How do you grip a surface that puts small polar residues and exposed backbone right beside bulky, greasy side chains? The polar groups need precisely placed hydrogen bonds to repay the water they lose, while the greasy ones need to be covered. That is the problem posed by our target, a DUF4406 domain-containing protein from Burkholderia, and our binder is a nanobody.

Here is the target: MKVYLSGPISGIEKGNKPLFDAETVRLRALGYEVINPWELNPEEGADWMECMLVDLPAVKSCHAIALLPGWIFSNGAQMEYITARKYGLVVLHAADIVEEVAA

And here is the starting nanobody: QLQLVESGGGLVQAGGSMRLSCAASGFPSGYSMGWHRQAPGKQRELVAKINVFLAGYDDSVKGRFTISRDNTKNTVYLQMNSLKVEDTAVYYCAAIEEGYITEDYYWGQGTQVTVSS

Numbering runs sequentially along each chain, rather than by an antibody scheme. However plausible they look, all the structures and binding effects here are computed, not measured.

At the start, the nanobody's CDR3 loop lies along target residues I9, S10 and G11 and reaches W38 and W48. Its CDR2 meets the largely helical target stretch from I72 to I82, and CDR1 hydrogen bonds to target N75. We compare each mutant with the parent sequence, meaning the best design so far.

We begin with F53D+E98M. Binder F53 rests against target M79 and I82, while binder E98 touches S10 and hydrogen bonds to N75, including its backbone. The change is predicted to hurt binding badly. No reliable pose emerges, so we have no new contacts to inspect. A charge facing a hydrophobic patch could be costly, as could losing the carboxylate's hydrogen bonds, and we cannot separate the two.

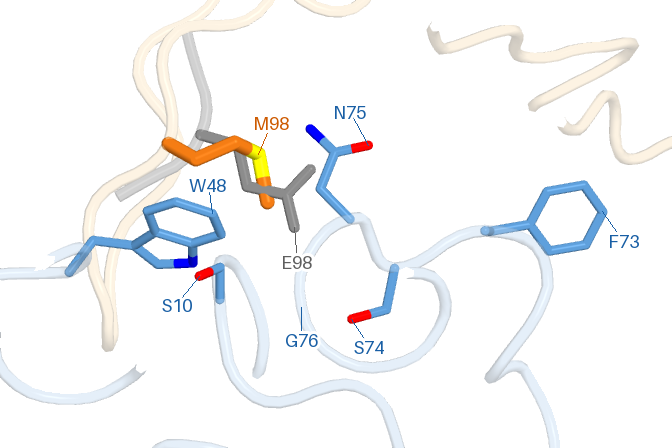
E98M near target S10, N75 and G76, with the old side chain gray, the new one orange and target residues blue. Only one of the repeated predictions is pictured each time, with dashes for its possible hydrogen bonds; the text follows the consensus of the predictions, so the two can differ.

Now take K49M+Y100D. Binder K49 lies against target F73 and hydrogen bonds to its backbone. Binder Y100 nestles among target I9, W48 and C51, bonding to D55 and, through its backbone, to S10. In this variant, the modelled interaction is greatly weakened, and the nanobody's placement becomes uncertain. Losing either the lysine's amine or the tyrosine's broad surface might explain that.

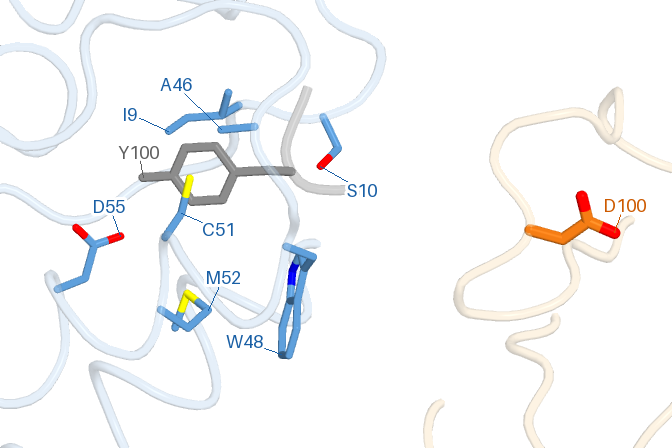
Y100D, laid onto the parent's pose, among target I9, W48, C51 and D55.

K49N alters only that lysine beside target F73. Following this mutation, predicted binding is sharply reduced. There is no dependable complex to examine, but the loss belongs to position 49. Asparagine can donate a hydrogen bond too, yet it is probably too short to reach the same backbone while lying along the ring.

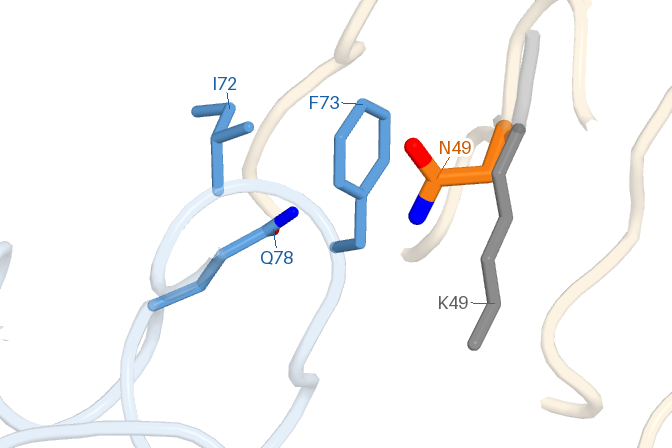
K49N with target I72, F73 and Q78.

In E98N+I101N, we change the glutamate that bonds to target N75, along with binder I101, which contacts target W38 and E44 and pairs backbone to backbone with G11. Computed recognition of the target is far poorer, with no settled binding geometry. The amides may be poor substitutes for the charge, the hydrophobic surface, or both.

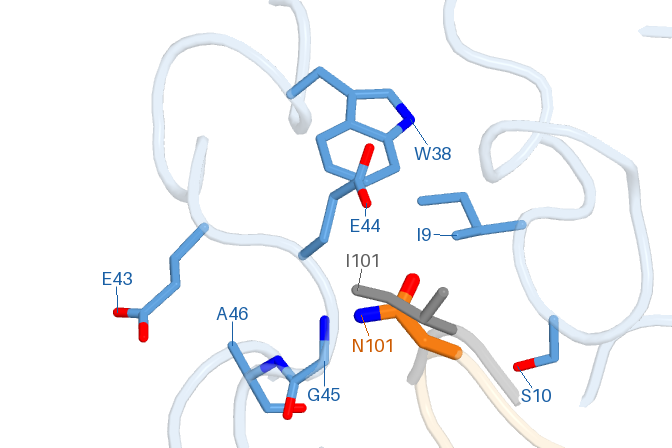
I101N near target I9, W38 and E44.

What about Y100V alone, replacing the ring that sits among target I9, W48 and C51? Introducing it decreases the expected affinity. Its contacts cannot be assigned with confidence, but a short, branched side chain plausibly fails to span the space that tyrosine occupies.

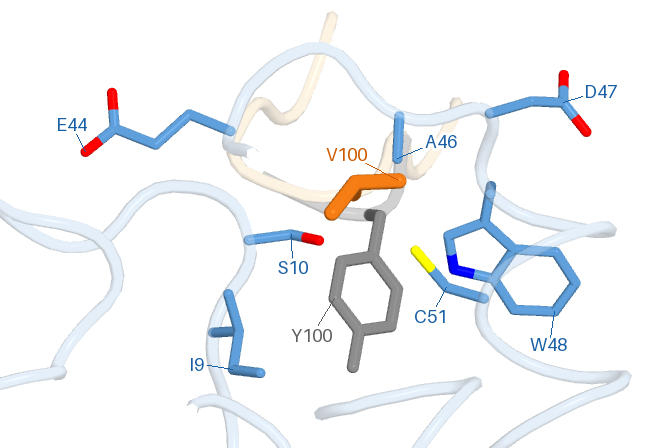
Y100V among target I9, S10, W48 and C51.

Next comes L54K+T102Q. Binder L54 fits against target I72, Q78 and Y81, with a backbone hydrogen bond to Q78, whereas binder T102 only grazes S10 and G11. This change hurts predicted binding and leaves the pose unresolved. Lysine may be unwelcome in that largely nonpolar setting, although the glutamine could contribute.

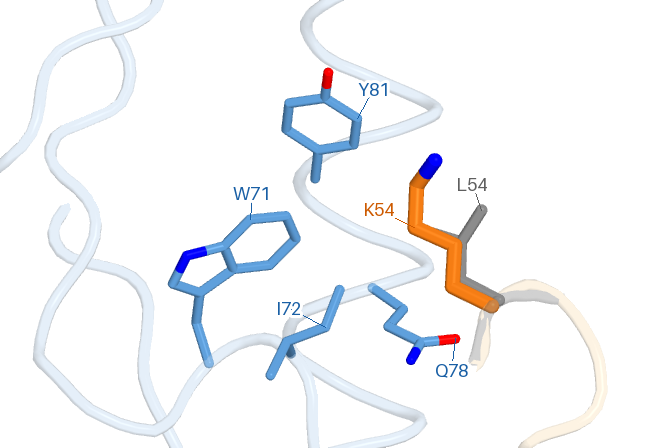
L54K with target W71, I72, Q78 and Y81.

E98S puts a small hydroxyl side chain in place of the glutamate that meets target S10 and N75. The computed interaction is weakened, and no trustworthy arrangement is found. Since this mutation stands alone, we can infer that glutamate's reach, its carboxylate, or both matter here.

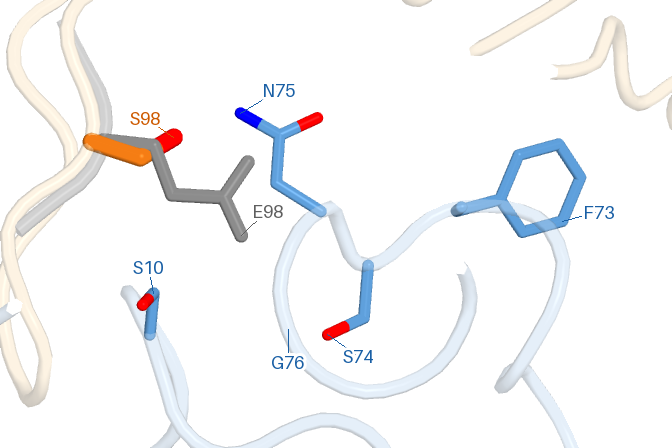
E98S beside target S10, N75 and G76.

Consider S32R+I101L. Binder S32 supplies CDR1's hydrogen bond to target N75, and I101 leans on target W38 and E44. Following these mutations, modelled binding is greatly reduced, without a clear docking position. Arginine may crowd the serine's space, and leucine's different branching may also fit less well.

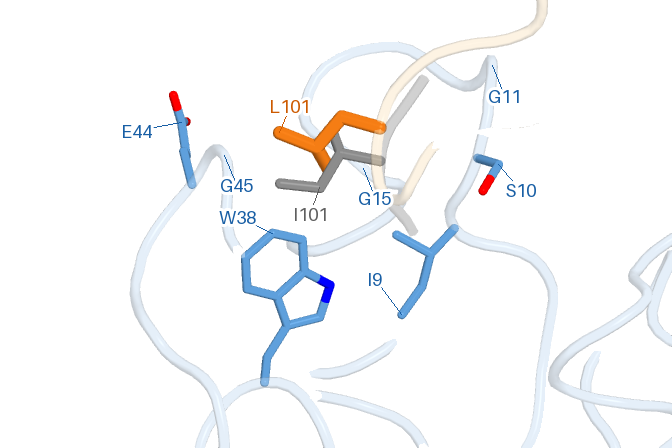
I101L near target G11, W38 and E44.

Y100L+E103H changes the tyrosine beside target W48 and C51, together with the glutamate lying over target S10 and G11. Recognition is predicted to be much poorer. The complex is too uncertain to read. Leucine lacks tyrosine's length and polar tip, but we cannot divide the blame between it and the histidine.

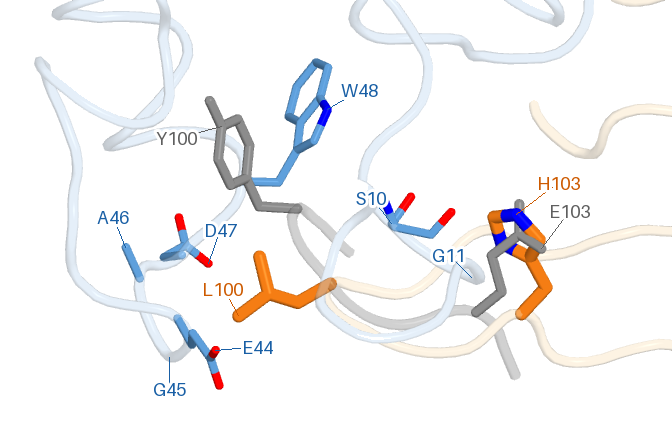
Y100L+E103H with target S10, G11 and W48.

Staying at position 103, we try E103L, again on the residue covering target S10 and G11. Introducing it increases the predicted affinity, and this mutant becomes the parent sequence. Leucine covers the same residues, perhaps at a lower cost in shed water than a carboxylate pays. Its neighbors shift too. Binder E98 gives up its bond to the N75 side chain, gaining packing on target W48 and hydrogen bonds to W48 and the G76 backbone. Binder Y100 loses its W48 contact and its backbone-to-backbone bond with S10. The benefit may therefore be partly indirect.

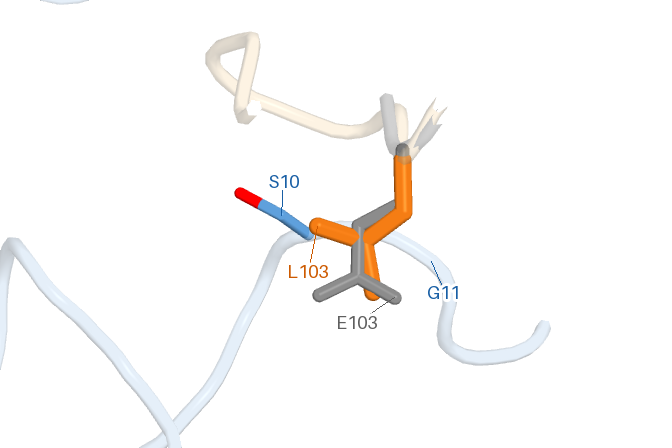
E103L beside target S10 and G11.

With L103 in place, T102R changes a residue that only brushes target S10 and G11. The change is expected to hurt binding. Arginine makes no closer contact, while binder E98 loses its packing against target W48, and Y100 its packing against target N41 and E44. Apparently a peripheral residue can disturb the rest of its loop.

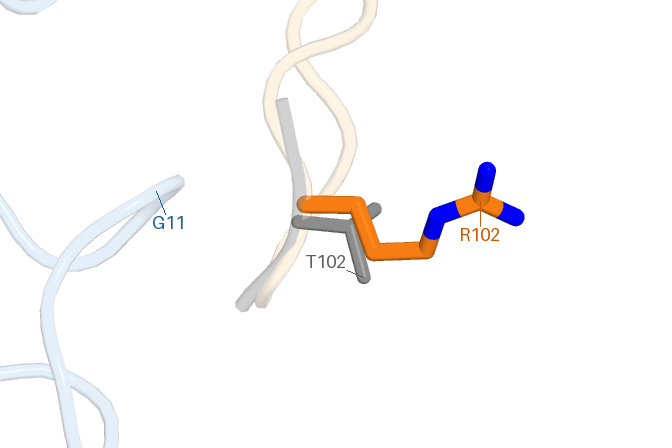
T102R with target G11.

Back in CDR1, S32F replaces the serine bonded to target N75. In this variant, the predicted interaction is weakened. The ring lies against N75 but cannot supply that hydrogen bond. Binder E98 also returns to the N75 side chain, letting go of target W48 and G76, which suggests that bulk here upsets a shared polar network.

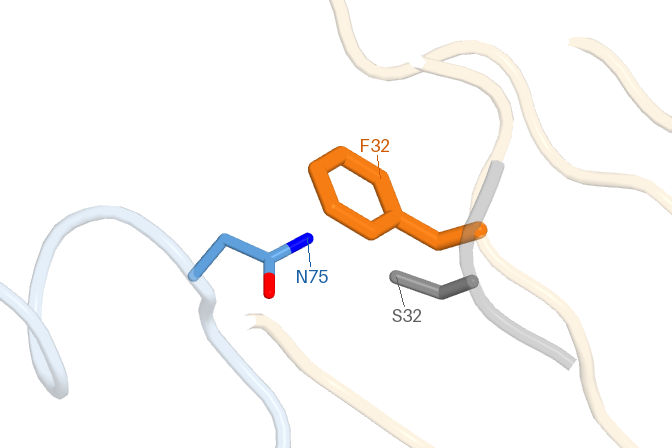
S32F beside target N75.

G56F+L103H alters a glycine at the fringe of target I72 and F73, and the leucine over target S10 and G11. Following this pair, computed binding is severely reduced, and no convincing pose remains. Histidine at 103 again appears in a large loss, but again with a companion, and replacing a flexible glycine could itself strain CDR2.

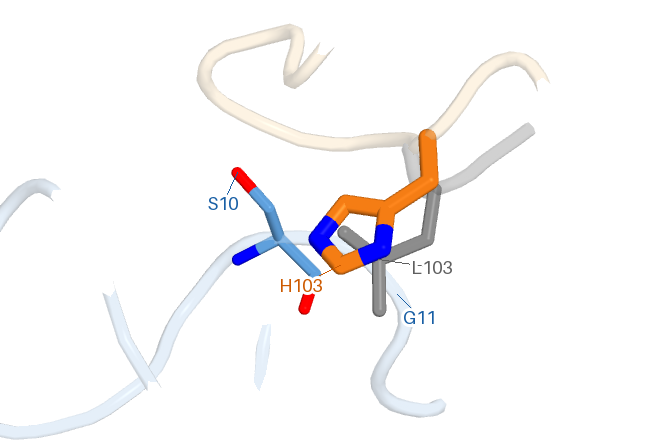
L103H beside target S10 and G11.

Now for Y100R+I101V. In the current parent, Y100 contacts target I9, W38, N41, E44, A46 and C51 and bonds to S10 and the N41 backbone. Binder I101 touches target I9, W38 and E44 and bonds to G11. Modelled recognition is better, so both mutations enter the parent sequence. R100 lies against target W38, N41 and C51 and hydrogen bonds to the backbone of both N41 and E43. V101 still meets W38, and the loop's backbone bonds to S10 and G11 survive. Arginine's long stem and donor-rich tip plausibly suit these backbone carbonyls, though valine's share is not isolated.

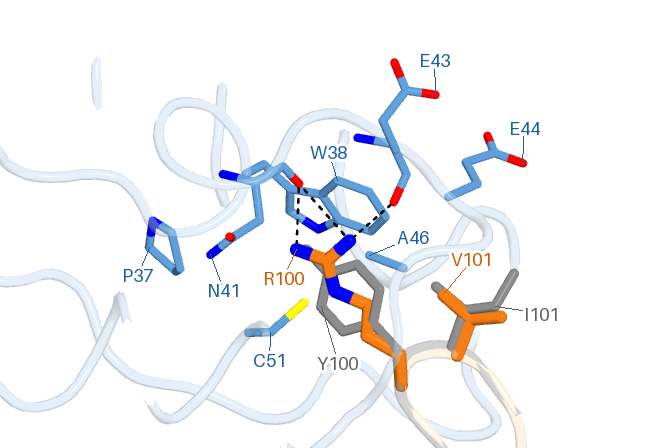
Y100R+I101V among target W38, N41, E43 and C51.

Turning to CDR2, we have N51G+A55I. Binder N51 hydrogen bonds to target N75, and A55 scarcely reaches target I72. Introducing the pair decreases the computed affinity. G51 loses that bond and I55 remains marginal. However, binder V52 now touches target N75 and bonds to it through its backbone, and the F53 backbone bonds to target Q78. With such gains, the contacts do not readily explain the loss.

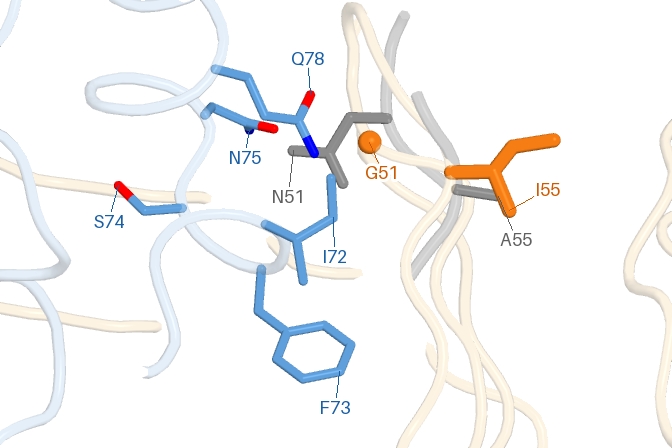
N51G+A55I with target I72, N75 and Q78.

S32R now appears by itself, at the serine that bonds to target N75. The change hurts binding in the prediction. Arginine hardly engages N75, and binder N51 loses its own bond there, although R100 gains a backbone pairing with target S10. As with phenylalanine, a large side chain seems unable to do the small hydroxyl's job.

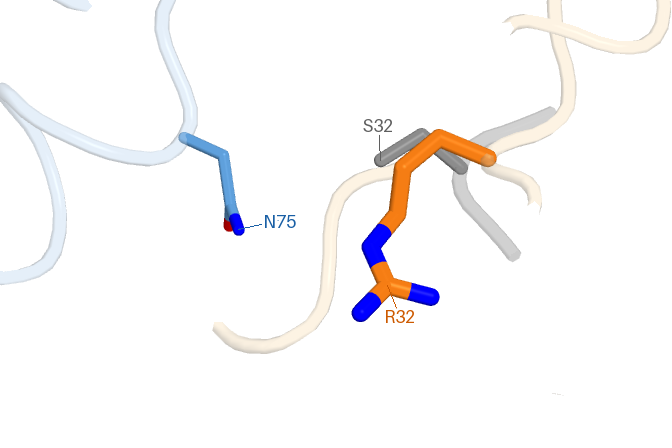
S32R beside target N75.

P28I+E97K changes residues in CDR1 and CDR3 that have no lasting contact with the target. The modelled interaction is essentially preserved, and we keep the existing parent sequence. Neither new side chain engages the target, though binder R100 picks up target A46. Lying outside the contact surface probably makes these positions tolerant.

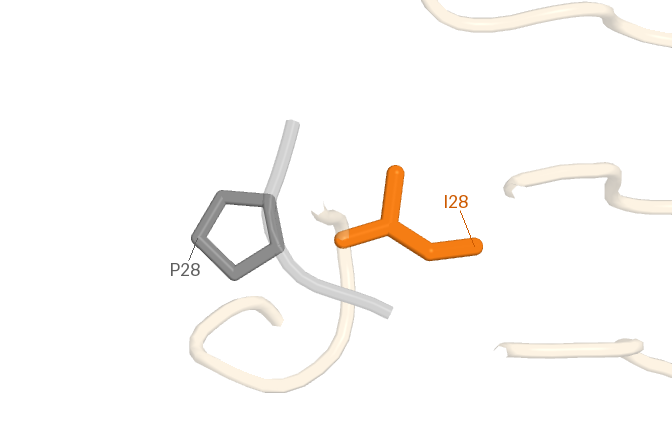
P28I, with no target residue near enough to be drawn.

In Y57R+V101L, the tyrosine only skims target F73, while the valine touches target W38 and bonds to the G11 backbone. Following these mutations, predicted binding is reduced. R57 stays peripheral, L101 keeps valine's contacts and adds target E44, and binder R100 gains a backbone pairing with S10. Nothing in these contacts accounts for the decline.

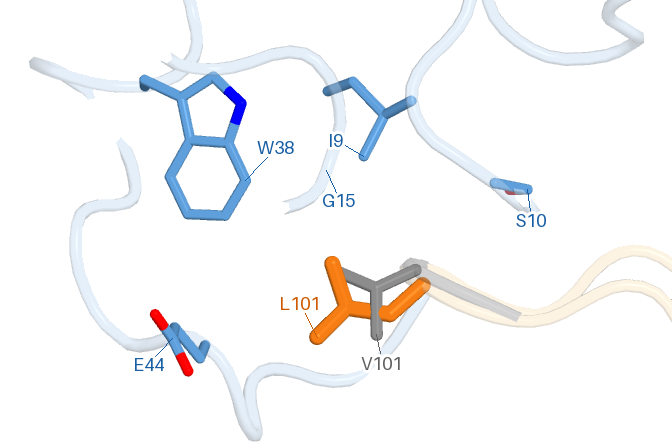
V101L near target I9, W38 and E44.

Then there is N51G+V52F. Binder N51 holds its hydrogen bond to target N75, while V52 makes no consistent contact. In this variant, predicted recognition is better, and both mutations are kept. G51 has little contact, but F52 settles against target W48, N75 and M79, with backbone hydrogen bonds to N75 and Q78. Binder F53 adds packing and a backbone bond to Q78. Similar backbone bonds appear in N51G+A55I, so glycine may let the loop move closer while the ring makes that move worthwhile. Neither mutation is tested alone, so the credit goes to the pair.

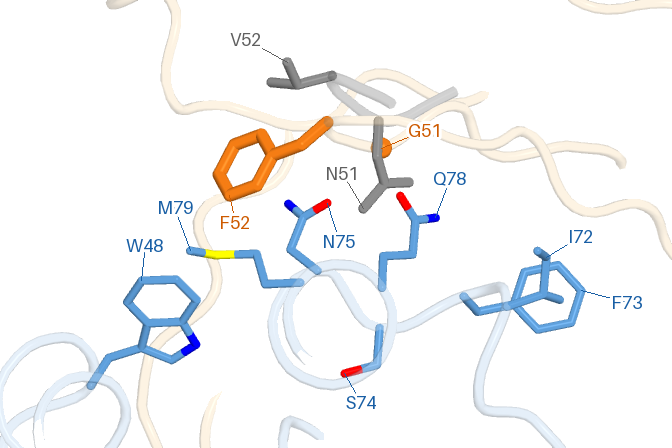
N51G+V52F among target W48, N75, Q78 and M79.

That gives us the best design overall, N51G+V52F+Y100R+I101V+E103L, which has a confidently modelled interface and is predicted to bind far better than the start.

Here is its sequence: QLQLVESGGGLVQAGGSMRLSCAASGFPSGYSMGWHRQAPGKQRELVAKIGFFLAGYDDSVKGRFTISRDNTKNTVYLQMNSLKVEDTAVYYCAAIEEGRVTLDYYWGQGTQVTVSS

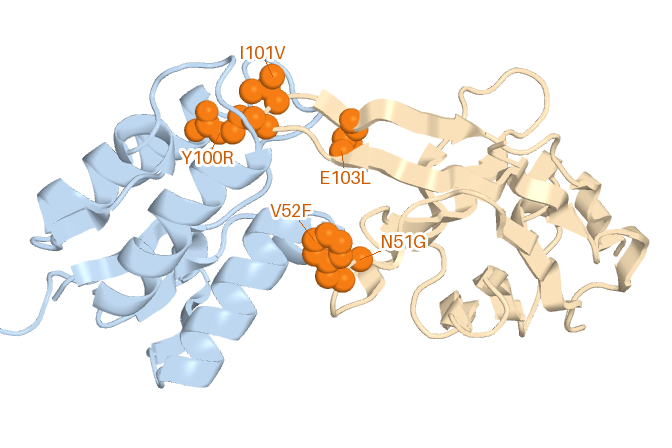
The whole final complex, with the target pale blue, the binder pale orange and the side chains that differ from the start as orange spheres.

So what does this target want from a binder? Along its helical face, the predictions favor hydrophobic cover: binder F52, accompanied by G51, against target W48 and M79, F53 against M79 and I82, and L54 against I72 and Y81. Target F73 is met by binder L46 and by the long K49, which also reaches its backbone. Around target N75, they favor a small hydroxyl at binder position 32 and a glutamate at 98.

In CDR3, the predictions favor backbone hydrogen bonds from positions 99 to 101 to target S10 and G11. The preferred side chains are a long hydrogen bond donor at 100, paired with a compact hydrophobe at 101, and a leucine at 103.

They argue against bulk at binder position 32, short replacements at 49, 98 and 100, and arginine at 102. More tentatively, since the evidence comes from paired mutations, they discourage charge at 53 and 54, leucine or asparagine at 101, and histidine at 103. The favored binder covers the target's greasy patches while keeping its polar groups supplied with partners.